Mutating an antibody Fv against a VOC family protein

The target is a VOC family protein from Pseudomonadota, or possibly one domain of it: MIGLDHLVIRCRDHDTMARFYCDVIGGTVDRHNEPIGLLQIRVGAHLVDLITVDGKLGQRGGVAPGQEGRNLDHFAIQITPFDDEALRAHLAAHNVTIVESGDRYGAEGSGPSIYCLDPEDNIVELKGPSDGVRAANRSETRKQRKL

The starting Fv, numbered sequentially along its heavy (H:) and light (L:) chains, is: VH: EVKLHQSGAELVNPGASVKISCKAPGYALNTYFMEWVKQRPGHGLEWIGEISLDGLFANYNEKFKDKATFTADTSSNTAYMQLSSLTSDDSAVYYCAKAGFNYWGQGTTVTVSS VL: DIELTQSPSSMYASLGERVTITCKASQDINKNLNWFQQKPGKSPKTLIYHADKLADGVPSRFSGSGSGQDYSLIISSLEFEDMGIYYCLQLKSKPYTFGGGTKLELK

Modelled complex:
Amino acid sequence: MIGLDHLVIRCRDHDTMARFYCDVIGGTVDRHNEPIGLLQIRVGAHLVDLITVDGKLGQRGGVAPGQEGRNLDHFAIQITPFDDEALRAHLAAHNVTIVESGDRYGAEGSGPSIYCLDPEDNIVELKGPSDGVRAANRSETRKQRKL
Amino acid sequence: EVKLHQSGAELVNPGASVKISCKAPGYALNTYFMEWVKQRPGHGLEWIGEISLDGLFANYNEKFKDKATFTADTSSNTAYMQLSSLTSDDSAVYYCAKAGFNYWGQGTTVTVSS
Amino acid sequence: DIELTQSPSSMYASLGERVTITCKASQDINKNLNWFQQKPGKSPKTLIYHADKLADGVPSRFSGSGSGQDYSLIISSLEFEDMGIYYCLQLKSKPYTFGGGTKLELK
Repeated sequence: MIGLDHLVIRCRDHDTMARFYCDVIGGTVDRHNEPIGLLQIRVGAHLVDLITVDGKLGQRGGVAPGQEGRNLDHFAIQITPFDDEALRAHLAAHNVTIVESGDRYGAEGSGPSIYCLDPEDNIVELKGPSDGVRAANRSETRKQRKL
Repeated sequence: EVKLHQSGAELVNPGASVKISCKAPGYALNTYFMEWVKQRPGHGLEWIGEISLDGLFANYNEKFKDKATFTADTSSNTAYMQLSSLTSDDSAVYYCAKAGFNYWGQGTTVTVSS
Repeated sequence: DIELTQSPSSMYASLGERVTITCKASQDINKNLNWFQQKPGKSPKTLIYHADKLADGVPSRFSGSGSGQDYSLIISSLEFEDMGIYYCLQLKSKPYTFGGGTKLELK
């Protein structure tokens, strides 16, 4: 297993979401399959997929995401370099809402984070480089799961 | 600094069409949408609409949906706006802009003669 | 459509004077508001973005404030090069809309 390949987010509006994930996050449109309501945006080595709620793929998810039921709590994108002042100025220049910030523990350890909203109120965490200190290894617990 | 370059002034007859170009430099911050703005004396600034430079999305201000048509050429990083069925009300300076209106073209003056 | 009402539509001010220009939105725009300066024959130039952030290269005598529906552009001490027309722009929702402008002239 290498890692996460992509995320799929249900959305109402491809063009507004493409603006955010291209301009704010720095992704690029990888593929657009309009007949099935799919827009794929490459973010680094991975994809953020956007499917329209009323399109062929998105209809199976039922009610559109909103305050009573979000796509997910949040997801995080690693950002390098992480210059807090420059990043906040970048977000402000694109009129992006910041909902909180602080140090967070992630896959590579603790580092600075800023949480912002995409145009449809999904929470996106922008996580900076980690200090390299990871939590204790739990591999012995996993080995003991064998019966 | 970063400059958007627009095509030159146009003097045109009523009922004709005109096509304005706007080229973004390839080294600039490559924001997804190009914005189009109209400025007419006494009417201030009006947002006409926007087009993504890959041509996938175009959004028009309803006021201009029957007047303006956007196209884009990704290979040259150039957006185009065509204005059709020109009247004296279309005489104005037209601007392109990018990056949340941080970068503007120099403007293209369109004069509709009578 | 979100309407932006700028006040005043024009004004005279003296060098060194503190100038305040207001922009009122017809609904909450959550600081999605930019301020621009335009001199005769020139393209608009960004002064303030996100209601209160100073754009690069803009003198510190310019500032912005506000939230919700009510926003202000402030020039702490007017200088000769500050003459021109000032516009606000909301970026909260499409269609994006500009204020009617404020013409600033030397007294």

All structures and binding changes here come from a computational model of the interface, not from measurement.

1. What happens when H:p.Thr31Arg in CDR-H1 is combined with H:p.Leu56His in CDR-H2? The mutant ranks lower than its parent, the starting design. In the parent, H:Thr31 rests against target Asp23 and H:Leu56 against target His32. An arginine might pair with the aspartate, but it is much longer than threonine, while histidine replaces a greasy side chain with a polar ring. The mutant has no reliable modelled pose, and the two effects cannot be separated. Both mutations are dropped.

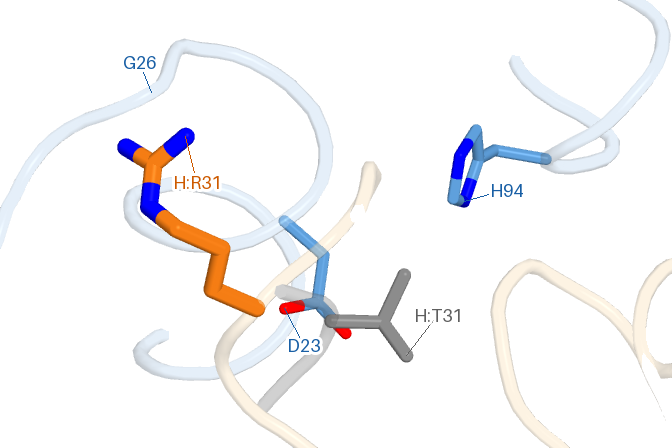
H:p.Thr31Arg near target Asp23, Gly26 and His94, with the old side chain in gray, the new one in orange and target residues in blue. The close-ups each come from a single predicted structure, whose polar contacts are dashed; the discussion ignores those that don't recur across predictions.

2. How does H:p.Tyr32Gln in CDR-H1 fare? It is expected to reduce affinity. H:Tyr32 lies against target Ala18 and Cys22 in a helix and Val29 in a strand, and its backbone hydrogen-bonds to target Asp23. The mutant's position on the target is uncertain, but a flexible amide probably cannot reproduce the shape and reach of tyrosine on this largely nonpolar patch. The parent stays.

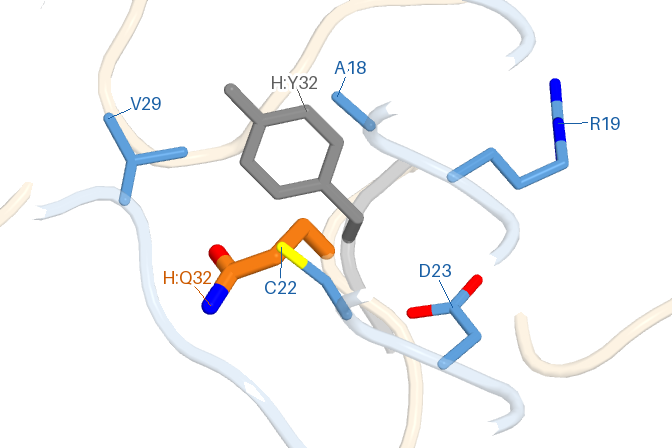
H:p.Tyr32Gln laid onto the parent's pose, with target Ala18, Arg19, Cys22, Asp23 and Val29.

3. What does H:p.Phe57Arg do in CDR-H2? This mutant is predicted to bind worse and is set aside. The parent's ring sits against target His14, Asp15, His32 and Leu39. Although Asp15 offers an opposite charge, no dependable pose emerges to show a salt bridge. The likely cost is the loss of an aromatic ring suited to the histidines and leucine.

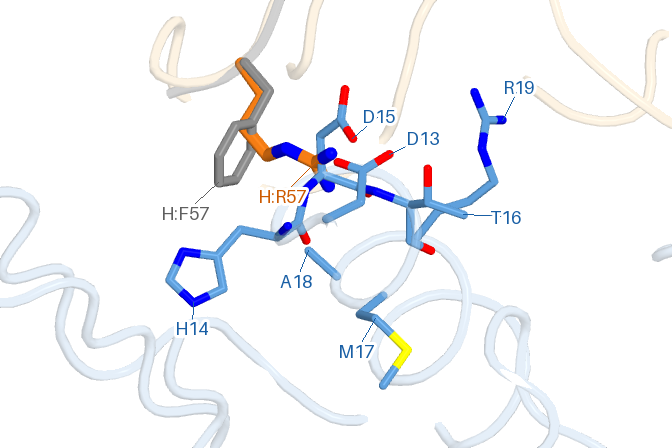
H:p.Phe57Arg laid onto the parent's pose, beside target residues Asp13 through Arg19.

4. Does H:p.Ser52Asn, also in CDR-H2, change anything? It ranks lower, so serine remains. H:Ser52 has no lasting contact with the target, and the mutant cannot be placed with confidence, so contacts do not explain the result. The larger amide may disturb the loop that presents H:Leu56 and H:Phe57.

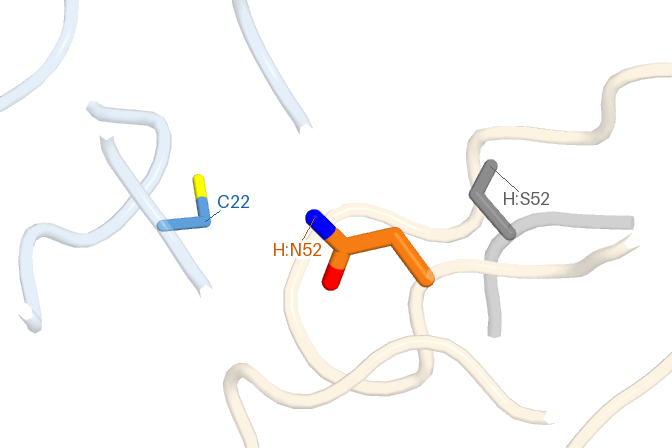
H:p.Ser52Asn with target Cys22.

5. What follows from L:p.Pro95Tyr in CDR-L3? It is expected to enhance affinity, and the mutant becomes the parent. Neither residue touches the target consistently, and the contact changes appear in the heavy chain. H:Asn30 now leans on target Asp23 and hydrogen-bonds to its backbone, the backbone of H:Phe33 bonds to the same aspartate, and H:Thr31 loses its packing there. The effect seems indirect: replacing a rigid proline with a large aromatic residue may adjust the loop or the way the two domains sit together.

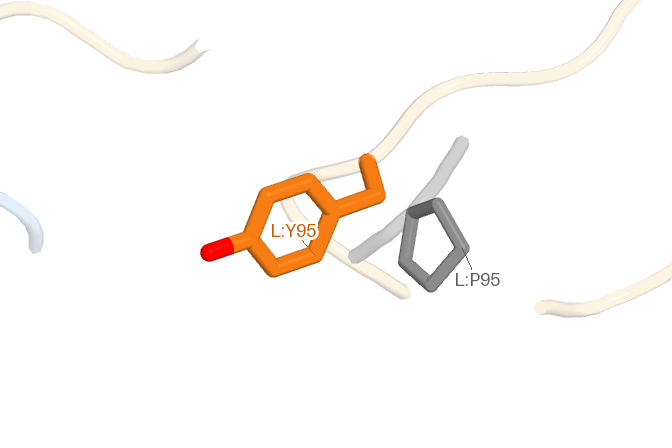
L:p.Pro95Tyr, with no target residue close enough to be drawn.

6. How does the new parent respond to H:p.Phe33Met in CDR-H1? Predicted binding is worse, and phenylalanine stays. Besides its backbone bond to target Asp23, H:Phe33 presses against target Arg19. An aromatic face suits arginine, accommodating both its hydrocarbon stem and its flat, charged tip. Methionine is hydrophobic but lacks that face, a plausible explanation that the mutant's uncertain pose cannot confirm.

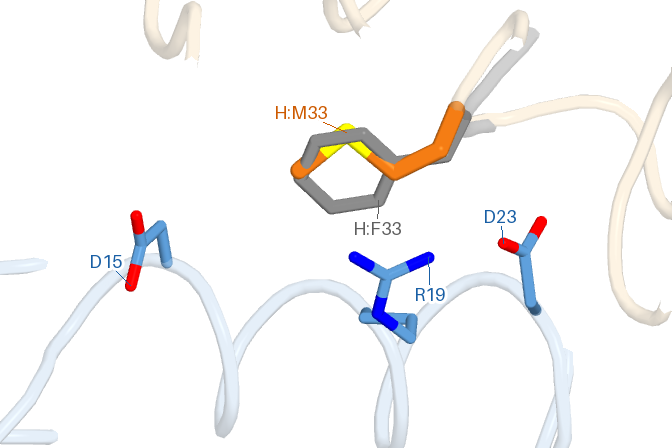
H:p.Phe33Met with target Asp15, Arg19 and Asp23.

7. And H:p.Phe33Ile at the same position? It ranks far lower than the parent and is discarded, again without a trustworthy pose. Isoleucine also removes the ring from target Arg19, and its branch next to the backbone could crowd the bond to target Asp23. The two replacements suggest that hydrophobicity alone is insufficient here.

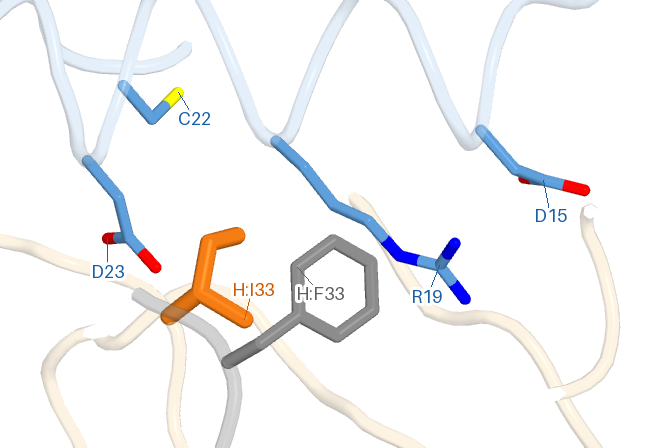
H:p.Phe33Ile with target Asp15, Arg19, Cys22 and Asp23.

8. What is the effect of H:p.Asn102His in CDR-H3? A large reduction in affinity is expected, so the parent is unchanged. H:Asn102 only grazes target Ala93, and the mutant settles into no convincing pose. Such a faint contact does not account for the drop. Asparagine may help shape this short loop, or the ring may not fit.

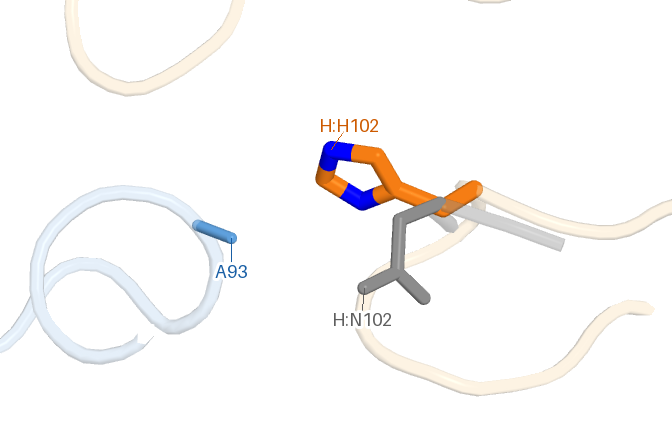
H:p.Asn102His with target Ala93.

9. Where does H:p.Phe57Tyr rank? It ranks higher and takes over as parent. H:Phe57 now lies against target His14, Asp15, Ala18 and Leu39. Tyrosine keeps those contacts, reaches target Val29 and His32, and hydrogen-bonds to Asp15. Nearby, H:Tyr32 gains packing on target Thr28 and a hydrogen bond to the Val29 backbone, and H:Glu50 closes against target Arg19. H:Asn30 lets go of target Asp23, and H:Leu56 of target His32. Unlike arginine, tyrosine offers the aspartate a partner while preserving the ring, which probably explains the gain.

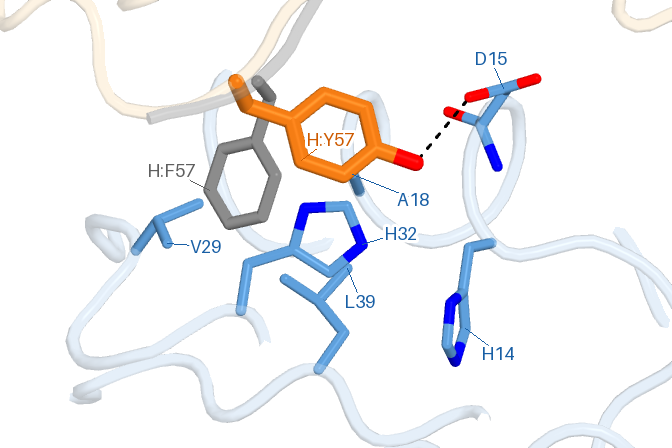
H:p.Phe57Tyr, with the parent laid onto the mutant's pose, among target His14, Asp15, Ala18, Val29, His32 and Leu39.

10. What comes of L:p.Ser93Asn in CDR-L3? The ranking is about the same, and the parent is retained. Both residues hydrogen-bond to target Arg19 through their own backbone. That bond needs no particular side chain, which may be why exchanging small polar residues matters little.

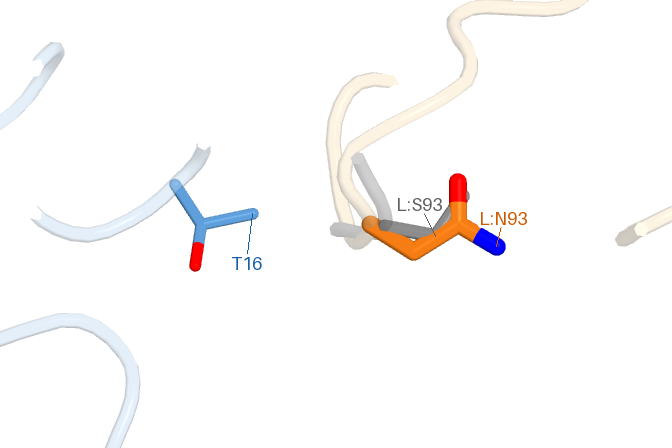
L:p.Ser93Asn with target Thr16.

11. How do H:p.Tyr32Trp and the framework mutation L:p.Tyr49Leu fare together? The mutant is predicted to bind far worse, and neither is kept. H:Trp32 retains the packing on target Cys22 and Thr28 and the backbone bond to Asp23, but loses both the packing and the hydrogen bond at target Val29. L:Leu49 covers target Ala92 and Ala93 as tyrosine does. Elsewhere, the backbone of L:Leu33 gains a bond to target Asn95, while H:Glu35 comes close to the like-charged target Asp23. The Val29 losses and this repulsion are plausible causes, though neither mutation can be blamed alone.

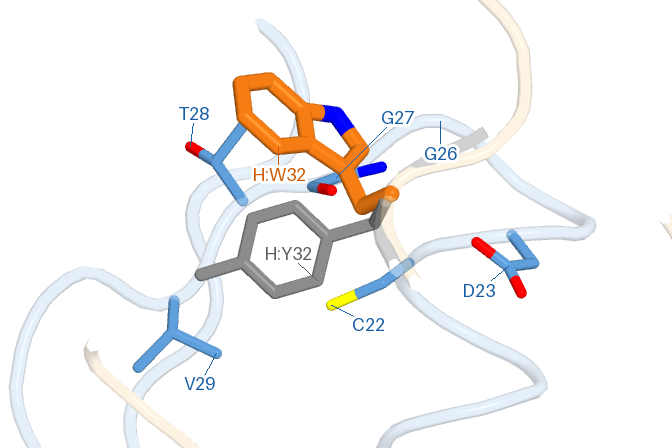
H:p.Tyr32Trp with target Cys22, Asp23, Gly26, Gly27, Thr28 and Val29.

12. What about H:p.Tyr32Phe by itself? It is expected to reduce affinity sharply, so tyrosine stays. The ring still meets target Cys22 and Thr28, and the backbone bond to Asp23 survives. Without the hydroxyl, however, the hydrogen bond to the target Val29 backbone disappears, along with the packing on that residue. H:Tyr57 also loses touch with Val29, while H:Phe33 gains contact with Cys22. The hydroxyl appears to anchor this part of the Fv to the target strand.

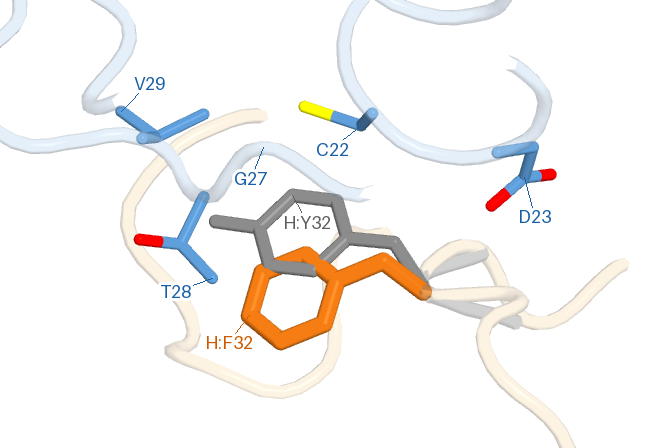
H:p.Tyr32Phe with target Cys22, Asp23, Gly27, Thr28 and Val29.

13. What does L:p.Asn30Arg do in CDR-L1? The mutant is predicted to bind better and becomes the parent. L:Asn30 merely brushes target Thr97, whereas arginine forms a salt bridge with Asp121 on a target strand. Its length and positive charge seem to bring a new partner within reach at little cost to existing contacts.

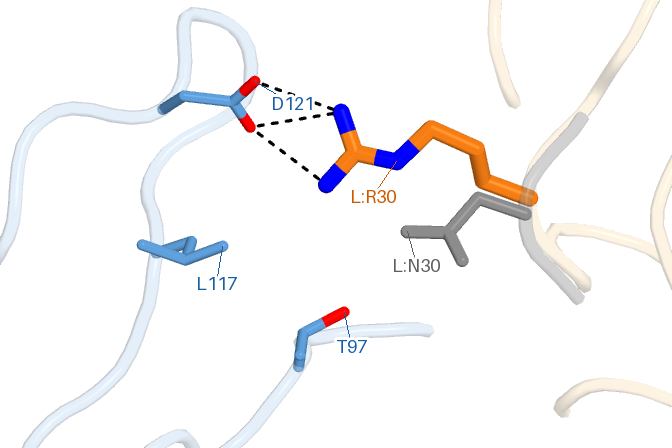
L:p.Asn30Arg with target Thr97, Leu117 and Asp121.

14. What results from pairing H:p.Thr31Ser with H:p.Gly100Ala in CDR-H3? The mutant ranks higher, and both mutations are carried forward. H:Thr31 only skims target Asp23 and His94, and serine keeps just the faint Asp23 contact. Alanine turns glycine's marginal contact with His94 into packing, although L:His50 loses a hydrogen bond to target Asn95. The added methyl may fill a small gap beside the histidine, but neither mutation is tested alone, so the credit belongs to the pair.

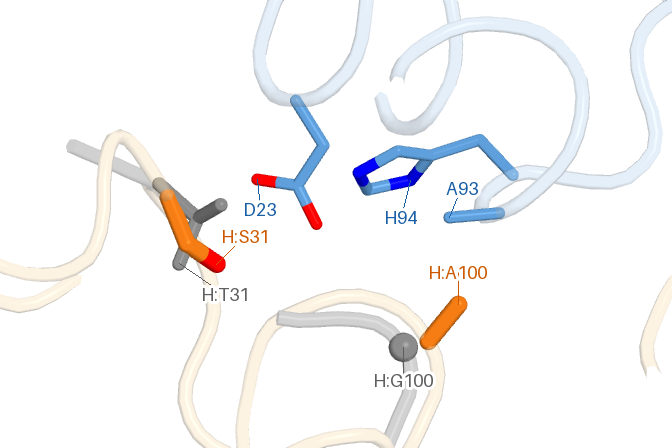
H:p.Gly100Ala and H:p.Thr31Ser with target Asp23, Ala93 and His94.

15. How does H:p.Tyr32Lys compare with this parent? It is expected to reduce affinity and is not adopted. Lysine keeps the contacts with target Cys22, Thr28 and Asp23, but gives up the packing and hydrogen bond at Val29, bonding to the target Gly26 backbone instead. H:Ser31 gains a hydrogen bond to Asp23, H:Asp54 gains one to the Val29 backbone, and H:Phe33 touches Cys22. These additions apparently do not make up for tyrosine's combined ring and hydroxyl.

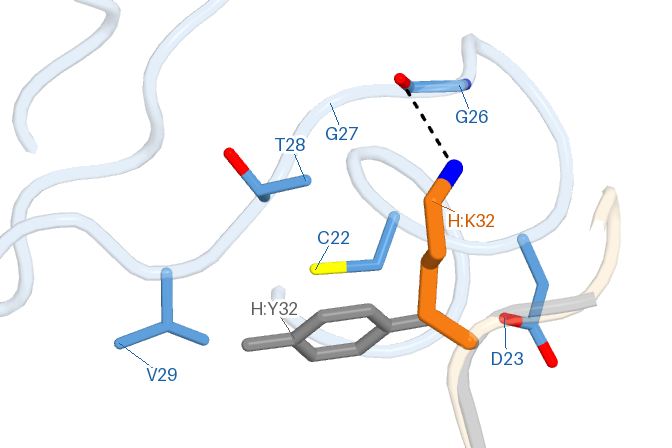
H:p.Tyr32Lys with target Cys22, Asp23, Gly26, Gly27, Thr28 and Val29.

The best design overall is mutant 14, carrying L:p.Pro95Tyr, H:p.Phe57Tyr, L:p.Asn30Arg, H:p.Thr31Ser and H:p.Gly100Ala. It ranks far higher than the starting Fv, and its interface is predicted with confidence.

Its sequences are: VH: EVKLHQSGAELVNPGASVKISCKAPGYALNSYFMEWVKQRPGHGLEWIGEISLDGLYANYNEKFKDKATFTADTSSNTAYMQLSSLTSDDSAVYYCAKAAFNYWGQGTTVTVSS VL: DIELTQSPSSMYASLGERVTITCKASQDIRKNLNWFQQKPGKSPKTLIYHADKLADGVPSRFSGSGSGQDYSLIISSLEFEDMGIYYCLQLKSKYYTFGGGTKLELK

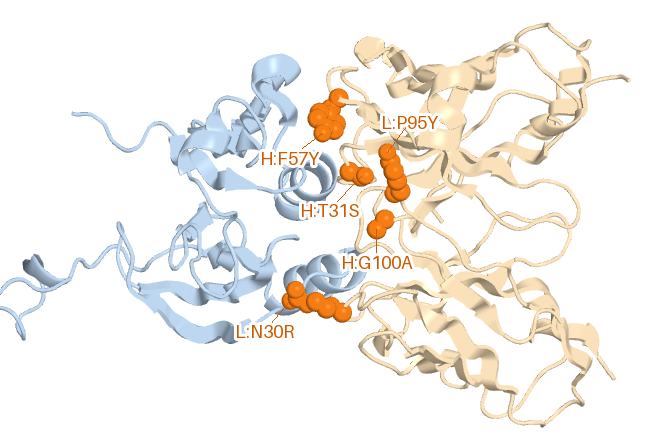
The whole final complex, with the target in pale blue, the Fv in pale orange and side chains that differ from the start as orange spheres.

For this target, the predictions favor aromatic residues against the helix bearing Asp15, Arg19 and Asp23 and the neighboring strand. H:Tyr32 and H:Tyr57 each supply a ring for packing and a hydroxyl, for the target Val29 backbone and target Asp15 respectively, while H:Phe33 covers target Arg19. Complementary charges surround them: H:Glu50 pairs with target Arg19, L:Lys94 with target Asp13 and Asp15, and L:Arg30 with target Asp121. L:Tyr96 also packs against and hydrogen-bonds to target Arg19.

In a second patch, L:Tyr49 covers target Ala92 and Ala93, the small H:Ala100 meets target His94, and L:Asn32, L:Leu33, L:Asn34 and L:His50 gather around target Asn95. The predictions also favor L:Tyr95, despite its lack of direct contact, and H:Ser31 together with H:Ala100. They argue against replacing H:Tyr32, even with phenylalanine, against removing the ring at H:33 or H:57, and against assuming that residues with little target contact, such as H:Ser52 and H:Asn102, can be freely enlarged.